Engineer: The target is the chaperone modulatory protein CbpM from Acetobacteraceae, and the site is a helical surface that mixes charged and hydrophobic side chains. The binder is a nanobody.

Target sequence: MITLETLCVRIGNVPVADVQEWIDSDWLRPEGARGHYLFREIDEARAHLIRELREDMGINDEGMPVILSLLDQLYAARRQMRRLREAISVPRENELRSRVRALLASMHD

Starting nanobody: QLQLVESGGGLVQAGGSMRLSCAASRNYYFEYLGWHRQAPGKQRELVAKIEDGETDYADSVKGRFTISRDNTKNTVYLQMNSLKVEDTAVYYCAAETLLGLRSYWGQGTQVTVSS

Modelled complex:
Amino acid sequence: MITLETLCVRIGNVPVADVQEWIDSDWLRPEGARGHYLFREIDEARAHLIRELREDMGINDEGMPVILSLLDQLYAARRQMRRLREAISVPRENELRSRVRALLASMHD
Amino acid sequence: QLQLVESGGGLVQAGGSMRLSCAASRNYYFEYLGWHRQAPGKQRELVAKIEDGETDYADSVKGRFTISRDNTKNTVYLQMNSLKVEDTAVYYCAAETLLGLRSYWGQGTQVTVSS
Repeated sequence: MITLETLCVRIGNVPVADVQEWIDSDWLRPEGARGHYLFREIDEARAHLIRELREDMGINDEGMPVILSLLDQLYAARRQMRRLREAISVPRENELRSRVRALLASMHD
Repeated sequence: QLQLVESGGGLVQAGGSMRLSCAASRNYYFEYLGWHRQAPGKQRELVAKIEDGETDYADSVKGRFTISRDNTKNTVYLQMNSLKVEDTAVYYCAAETLLGLRSYWGQGTQVTVSS
């Protein structure tokens, strides 16, 4: 876990006041309280996303909670799809499972 | 804005080694980091990738090339060993964020393997 100051440096030297604003707006939910926040890896990833959405894509304050919720749902769905791929590769493999794995691997760019 | 800058390319003899670097101008949460290459007259092809923490390689480079990442320096590397003339190409660094909605490419670095 890392501190607020360390997080700000890691996400591109974002001002502490900006990240505090994100916490106050419930866009970011670290452990602890003001002056003593602790950030996990998932909190750091979310902070990177917030910065990219605001600075590179121009998402405004009204849209941010909506897009963050949608991204959270998409990341969760992506994790469930990865778990399904791993389940297909359980040792009782058959030719169909092998073909499905190969096809999924070839669909990336 | 994110910029990807490749370096480390050049001329090398067959059987030799070379390490490519790709530096990101800003720290982003990258879901995909990869190296692609394009030989003269051919289509761009994937060489190596890190996606969701997992590495994968094209069959033609397995066992010879290694992709790695230094998170503290926002840098991706491609270690290329046992180089062959057919590895001659322009090598491009690629990255994706936001589940692939944002894609970034470097300008490329030339690798020439002489016999």

Analyst: Every structure and binding outcome here is computed, not measured. The starting nanobody meets the target mainly through its CDR1 and CDR3 loops, with CDR2 also making contact.

Engineer: Relative to that starting baseline, would N27D in CDR1 be expected to raise or lower binding?

Analyst: Lower it, most likely. Binder Asn27 hydrogen-bonds to the backbone of target Arg10 and rests against target His48. The aspartate candidate has no reliable placement. Its side chain cannot donate a hydrogen bond, which may be what it lacks.

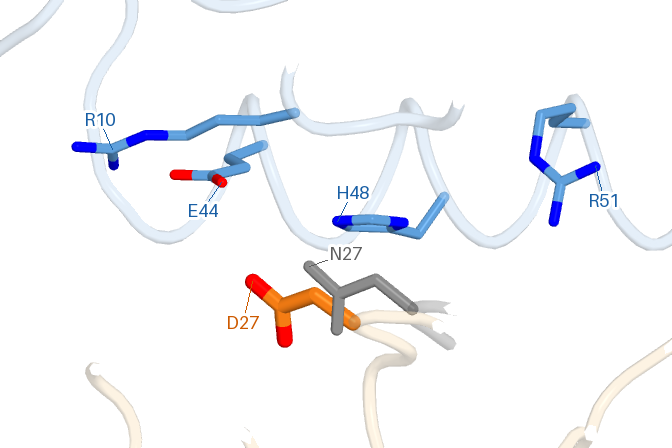
N27D, with the old side chain in gray, the new one in orange, and target Arg10, Glu44, His48 and Arg51 in blue. Dashes in these pictures mark polar contacts in a single prediction; the discussion ignores those that don't recur across predictions.

Engineer: Does E31D, also in CDR1, reduce the predicted affinity?

Analyst: No, it raises it, and E31D joins the baseline. Both glutamate and aspartate hydrogen-bond to target Tyr75 and lie against it. The shorter acid may hold that arrangement with less flexibility to give up, but the contacts alone do not explain the gain.

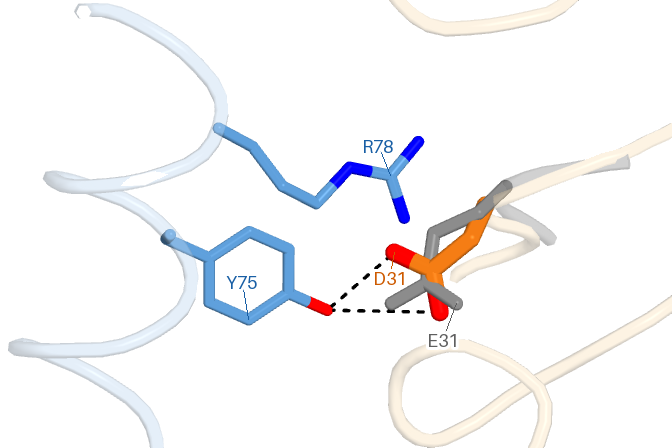
E31D beside target Tyr75 and Arg78.

Engineer: Does the E54H candidate, changed in CDR2, gain or lose affinity in the predictions?

Analyst: It is predicted to gain, so E54H is carried forward too. Binder Glu54 sits near target Glu86, a like charge. Histidine removes that pairing and settles against target Arg82. Relief of repulsion and the new packing could both contribute.

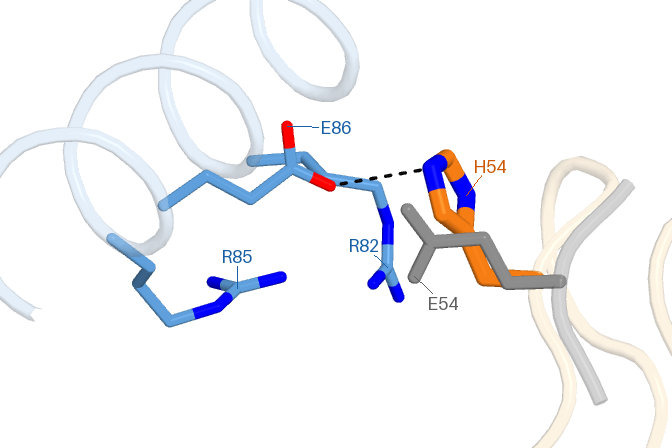
E54H with target Arg82, Arg85 and Glu86.

Engineer: Would L99G in CDR3 be expected to raise or lower binding against this baseline?

Analyst: Lower it, most likely. Binder Leu99 nestles against target Leu74, Tyr75 and Arg78. Glycine makes backbone hydrogen bonds to Tyr75 and Arg78, but has no side chain to pack. Salt bridges from binder Glu51 and Arg102 also disappear. Some nonpolar contact here seems useful, and glycine may also loosen the loop.

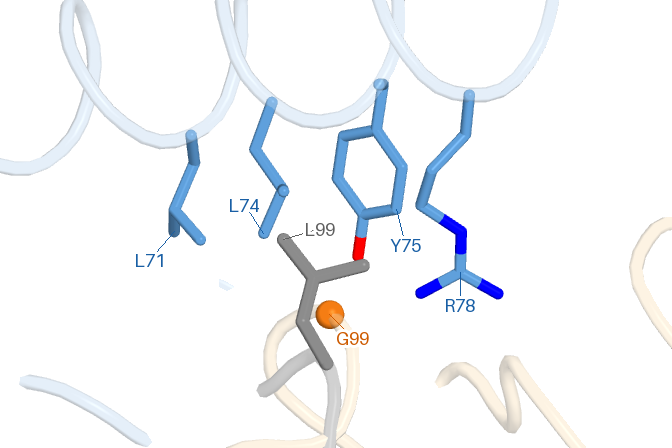
L99G among target Leu71, Leu74, Tyr75 and Arg78.

Engineer: Does the neighboring mutation L98W reduce the modelled affinity?

Analyst: Yes, sharply. Binder Leu98 lies against target Glu52, Leu53 and Met57. Tryptophan instead meets target Ala45, Arg46, Leu49, Leu71 and Tyr75, and the nanobody shifts. Binder Arg26 loses its salt bridges to target Glu55 and Asp56. The large ring probably cannot fit where leucine sits, and the new contacts apparently do not compensate.

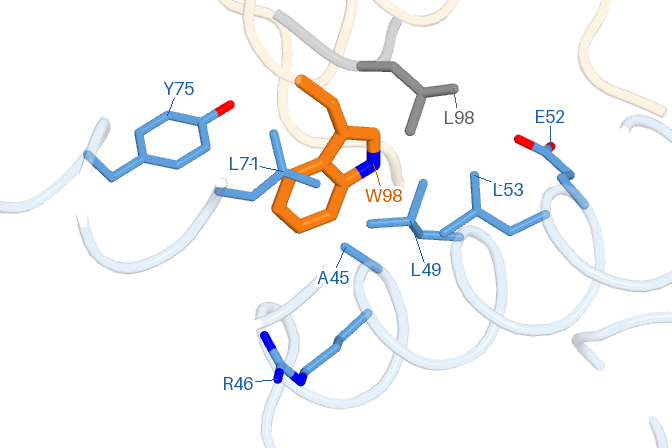
L98W with target Ala45, Arg46, Leu49, Glu52, Leu53, Leu71 and Tyr75.

Engineer: Does R102K in CDR3 gain or lose affinity compared with the baseline?

Analyst: It loses predicted affinity. Binder Arg102 forms salt bridges with target Glu52 and Asp56 and touches Asp56 and Met57. Lysine keeps only the Met57 contact, and other contacts rearrange. Positive charge alone seems insufficient: arginine's broad guanidinium group can probably span the acids in a way lysine's amine cannot.

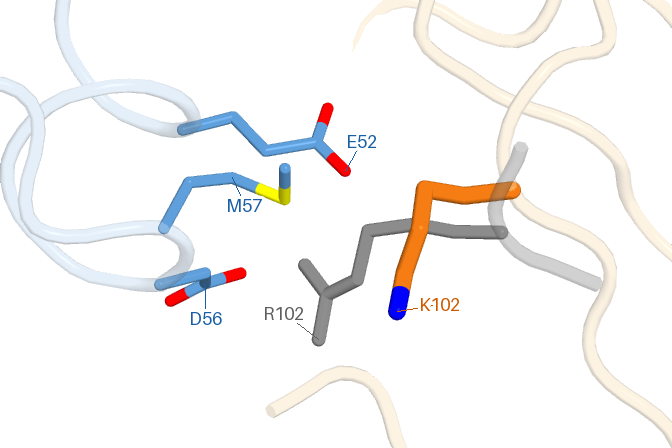
R102K facing target Glu52, Asp56 and Met57.

Engineer: Would R102L be expected to strengthen or weaken binding?

Analyst: Weaken it greatly, most likely. This candidate has no dependable bound structure, so its contacts are unknown. Leucine cannot make arginine's salt bridges, and it would plausibly leave target Glu52 and Asp56 without a charged partner there.

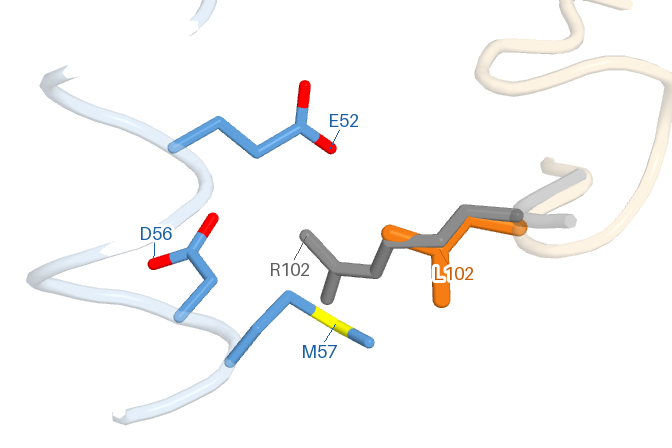
R102L laid onto the baseline's pose, with target Glu52, Asp56 and Met57.

Engineer: Back in CDR1, does Y29V reduce the computed affinity?

Analyst: Yes, by a wide margin. Binder Tyr29 spreads across target Ala45, His48, Leu49 and Tyr75. With valine, the nanobody's position is uncertain. A short, branched side chain probably cannot cover the surface that the aromatic ring does.

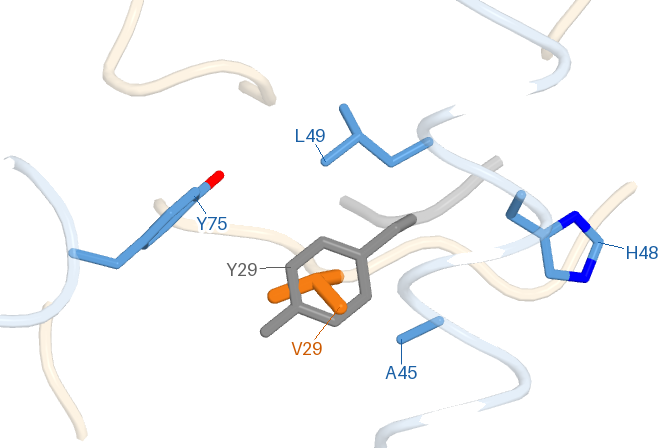
Y29V near target Ala45, His48, Leu49 and Tyr75.

Engineer: Does the charge reversal D52K in CDR2 gain or lose affinity?

Analyst: Neither; predicted affinity is about the same, and the baseline keeps Asp52. That binder aspartate forms a salt bridge with target Arg78, whereas lysine finds no lasting partner. Elsewhere, binder Tyr29 and Asp31 lose contact with target Tyr75, while binder Arg26, Leu98 and Leu99 gain contacts. These changes may offset one another.

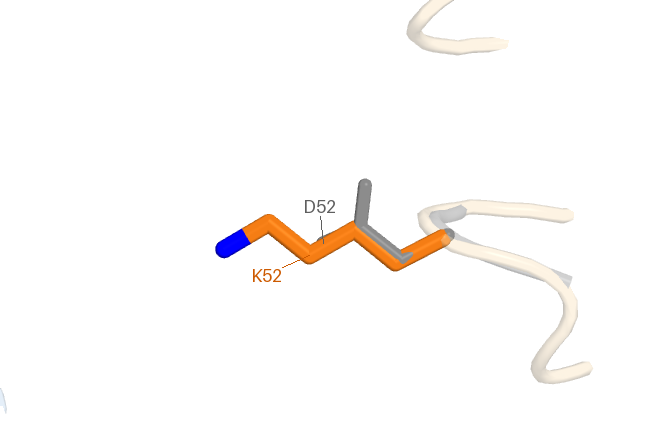
D52K with the old binder laid onto the new pose and no target residue close enough to draw.

Engineer: Relative to the baseline, would Y29R be expected to raise or lower binding?

Analyst: Lower it substantially, most likely. No trustworthy arrangement emerges for the arginine candidate. The tyrosine's patch includes nonpolar target Ala45 and Leu49, which probably suit a flat ring better than a flexible, charged chain. Taken with valine, this suggests that neither length nor hydrophobicity alone is enough.

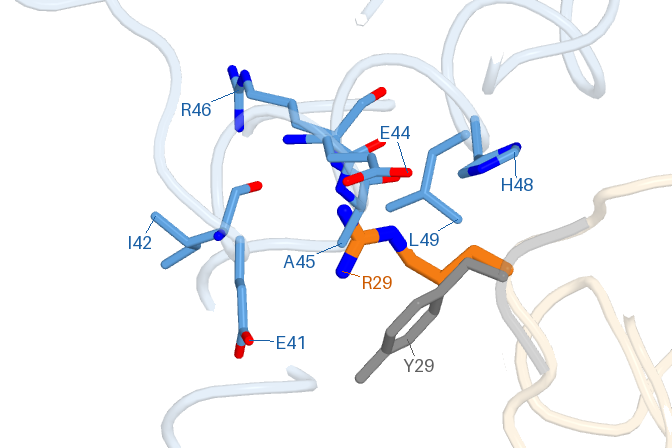
Y29R laid onto the baseline's pose, with target residues including Glu44, Ala45, His48 and Leu49.

Engineer: Does D31Y reduce the binder's predicted affinity?

Analyst: Yes, severely. Binder Asp31 hydrogen-bonds to target Tyr75 and sits against it, while the tyrosine candidate cannot be placed with confidence. Since aspartate also outranks glutamate, this position appears to favor a compact acid, and a bulky ring may crowd it.

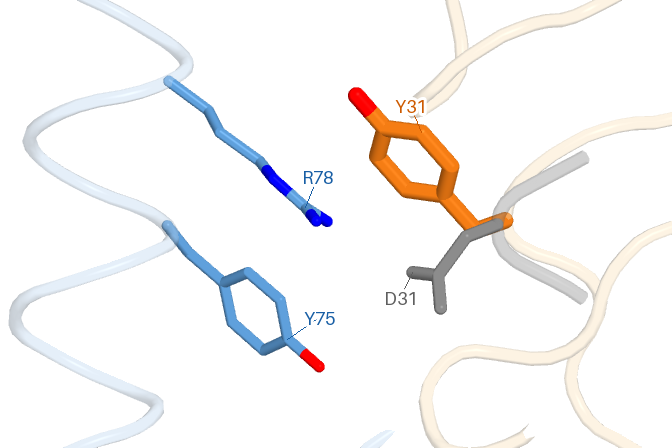
D31Y next to target Tyr75 and Arg78.

Engineer: Does Y28S in CDR1 gain or lose affinity against the baseline?

Analyst: It is predicted to lose. Binder Tyr28 leans on target Glu52 and hydrogen-bonds to target Asp56, but serine only grazes target His48. Binder Arg102 also loses its salt bridges, although binder Asp31 gains one with target Arg78. Serine keeps a hydroxyl, but seems too short to deliver it to the same place.

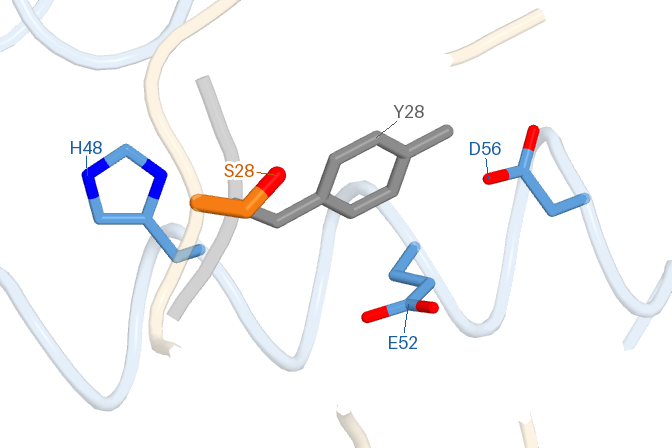
Y28S with target His48, Glu52 and Asp56.

Engineer: Would N27E be expected to raise or lower binding?

Analyst: Lower it a great deal, most likely. Binder Asn27 has its hydrogen bond to the backbone of target Arg10, whereas the glutamate candidate yields no convincing complex. Like aspartate, glutamate brings a negative charge and no side-chain donor, and its extra length may worsen the fit.

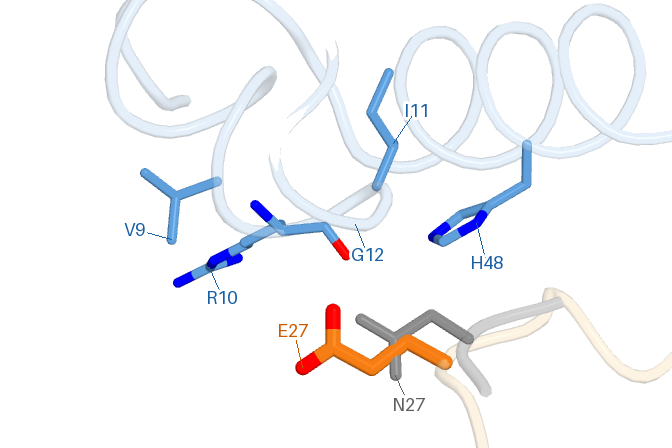
N27E beside target Val9, Arg10, Ile11, Gly12 and His48.

Engineer: Does Y28N reduce the modelled affinity?

Analyst: Yes, it does. Asparagine merely brushes target His48 and Glu52, without tyrosine's hydrogen bond to target Asp56. Salt bridges from binder Arg26 to target Glu55 and from binder Arg102 to target Asp56 also go. As with serine, a small polar group seems unable to replace the ring's reach and packing.

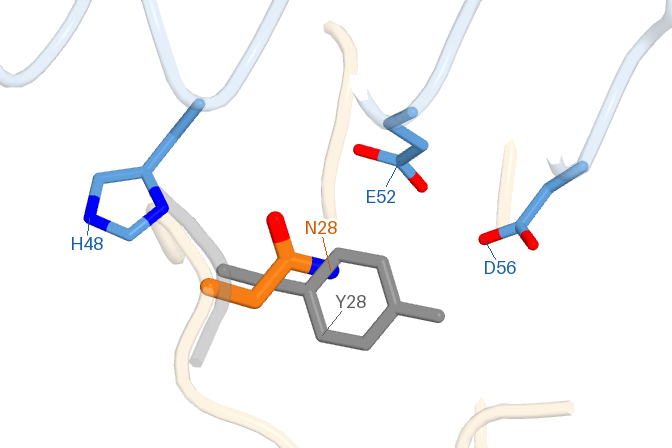
Y28N near target His48, Glu52 and Asp56.

Engineer: In CDR3, does the L99Y candidate gain or lose affinity?

Analyst: It loses heavily in the predictions, and how it would sit on the target is unresolved. Binder Leu99 already lies against target Leu74, Tyr75 and Arg78, so there may be no room for a larger, rigid ring along that helix.

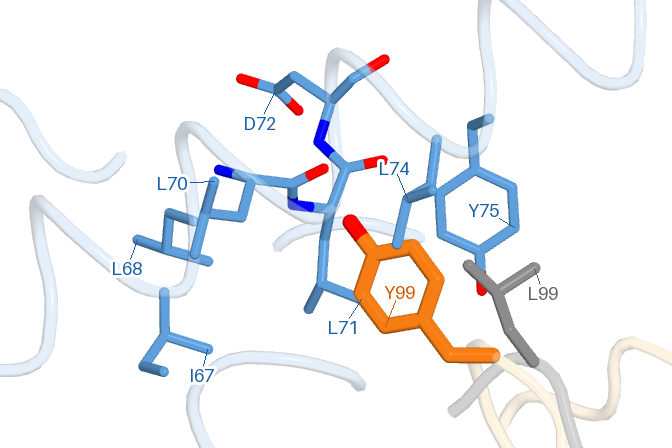
L99Y laid onto the baseline's pose, with target residues including Leu71, Leu74 and Tyr75.

Engineer: And would L99D be expected to raise or lower binding?

Analyst: Lower it markedly, most likely, again without a reliable structure to inspect. Replacing leucine with aspartate would put a charge beside target Leu74 and the ring of Tyr75. Stripping water from a carboxylate is costly, which could outweigh any attraction to target Arg78.

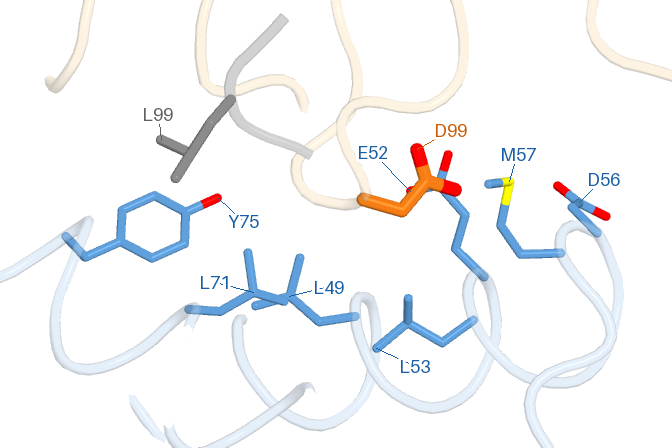
L99D laid onto the baseline's pose, with target residues including Leu49, Glu52, Leu53, Leu71 and Tyr75.

Engineer: Does L99A reduce the predicted affinity?

Analyst: No, it raises it greatly, and L99A joins E31D+E54H in the baseline. Alanine keeps leucine's packing against target Leu74 and Tyr75, while its backbone hydrogen-bonds to Tyr75 and Arg78. Binder Asp31 gains a salt bridge to target Arg78, binder Asn27 gains a backbone hydrogen bond to target Arg51, and binder Leu98 trades target Met57 for Leu71. Glycine makes the same backbone bonds without the packing, so a methyl group seems small enough to let the loop approach while still supplying nonpolar contact.

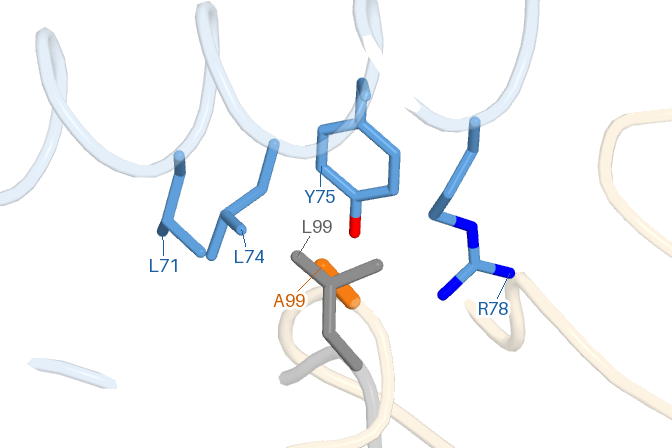
L99A among target Leu71, Leu74, Tyr75 and Arg78.

Engineer: Compared with that baseline, does N27Q gain or lose affinity?

Analyst: It loses computed affinity. Glutamine retains the backbone hydrogen bond to target Arg51, but bonds to the target backbone at Gly12 instead of Arg10 and gives up asparagine's packing against target His48. The amide is preserved, so the added length is the likely problem.

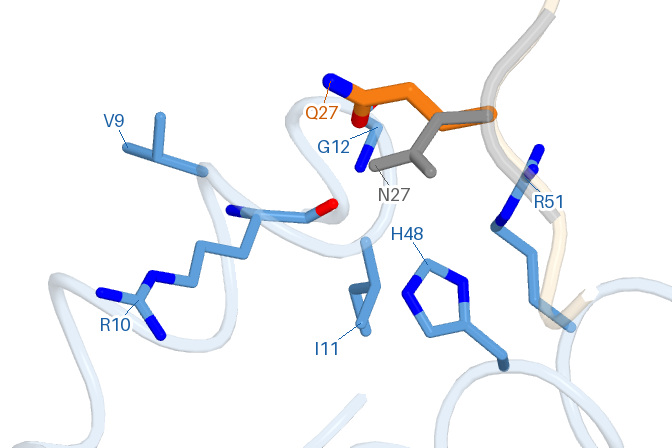
N27Q with target Val9, Arg10, Ile11, Gly12, His48 and Arg51.

Engineer: Would Y28D be expected to raise or lower binding?

Analyst: Lower it steeply, most likely. Aspartate forms a salt bridge with target Arg51, but forfeits tyrosine's hydrogen bond to target Asp56 and puts a negative charge near target Glu52, where the ring rests in the baseline. Binder Asp31 and Arg102 lose their salt bridges to target Arg78 and Glu52, respectively. Repulsion probably compounds the loss of the ring.

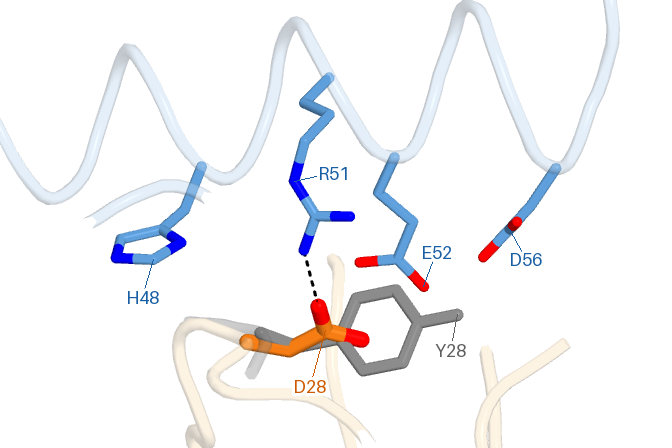
Y28D facing target His48, Arg51, Glu52 and Asp56.

Engineer: Which candidate ranks best overall?

Analyst: E31D+E54H+L99A, which is predicted to bind far better than the start and has a confidently modelled interface.

Its sequence: QLQLVESGGGLVQAGGSMRLSCAASRNYYFDYLGWHRQAPGKQRELVAKIEDGHTDYADSVKGRFTISRDNTKNTVYLQMNSLKVEDTAVYYCAAETLAGLRSYWGQGTQVTVSS

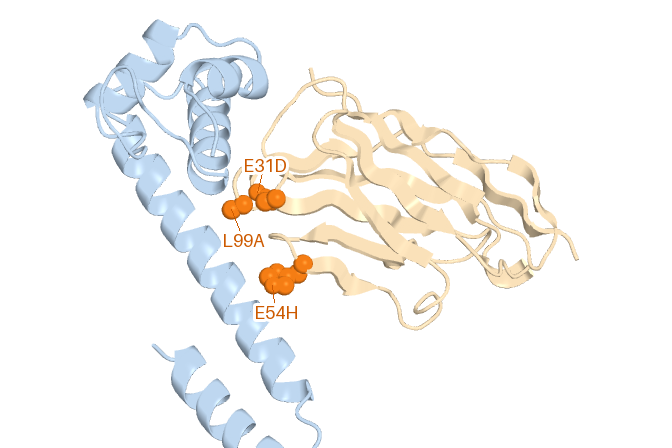
The whole final complex, with the target in pale blue, the binder in pale orange and the side chains that differ from the start as orange spheres.

Engineer: What does this target want from a binder?

Analyst: In CDR1, the predictions favor a short neutral amide, Asn27, against the target backbone, followed by aromatic rings: Tyr28 reaching target Glu52 and Asp56, and Tyr29 covering the patch around target Ala45 and Leu49. A short acid, binder Asp31, suits target Tyr75 and Arg78.

In CDR3, they favor a medium-sized hydrophobic Leu98, a small nonpolar Ala99 against target Leu74 and Tyr75, and Arg102 bridging the target's acids. In CDR2, His54 is preferred beside target Arg82, while binder position 52 tolerates either aspartate or lysine.

They disfavor acids at binder positions 27, 28, 54 and 99, large rings at 31, 98 and 99, and a longer side chain at 27. They also argue against giving up the rings at 28 and 29, trimming position 99 all the way to glycine, or replacing Arg102, even with lysine.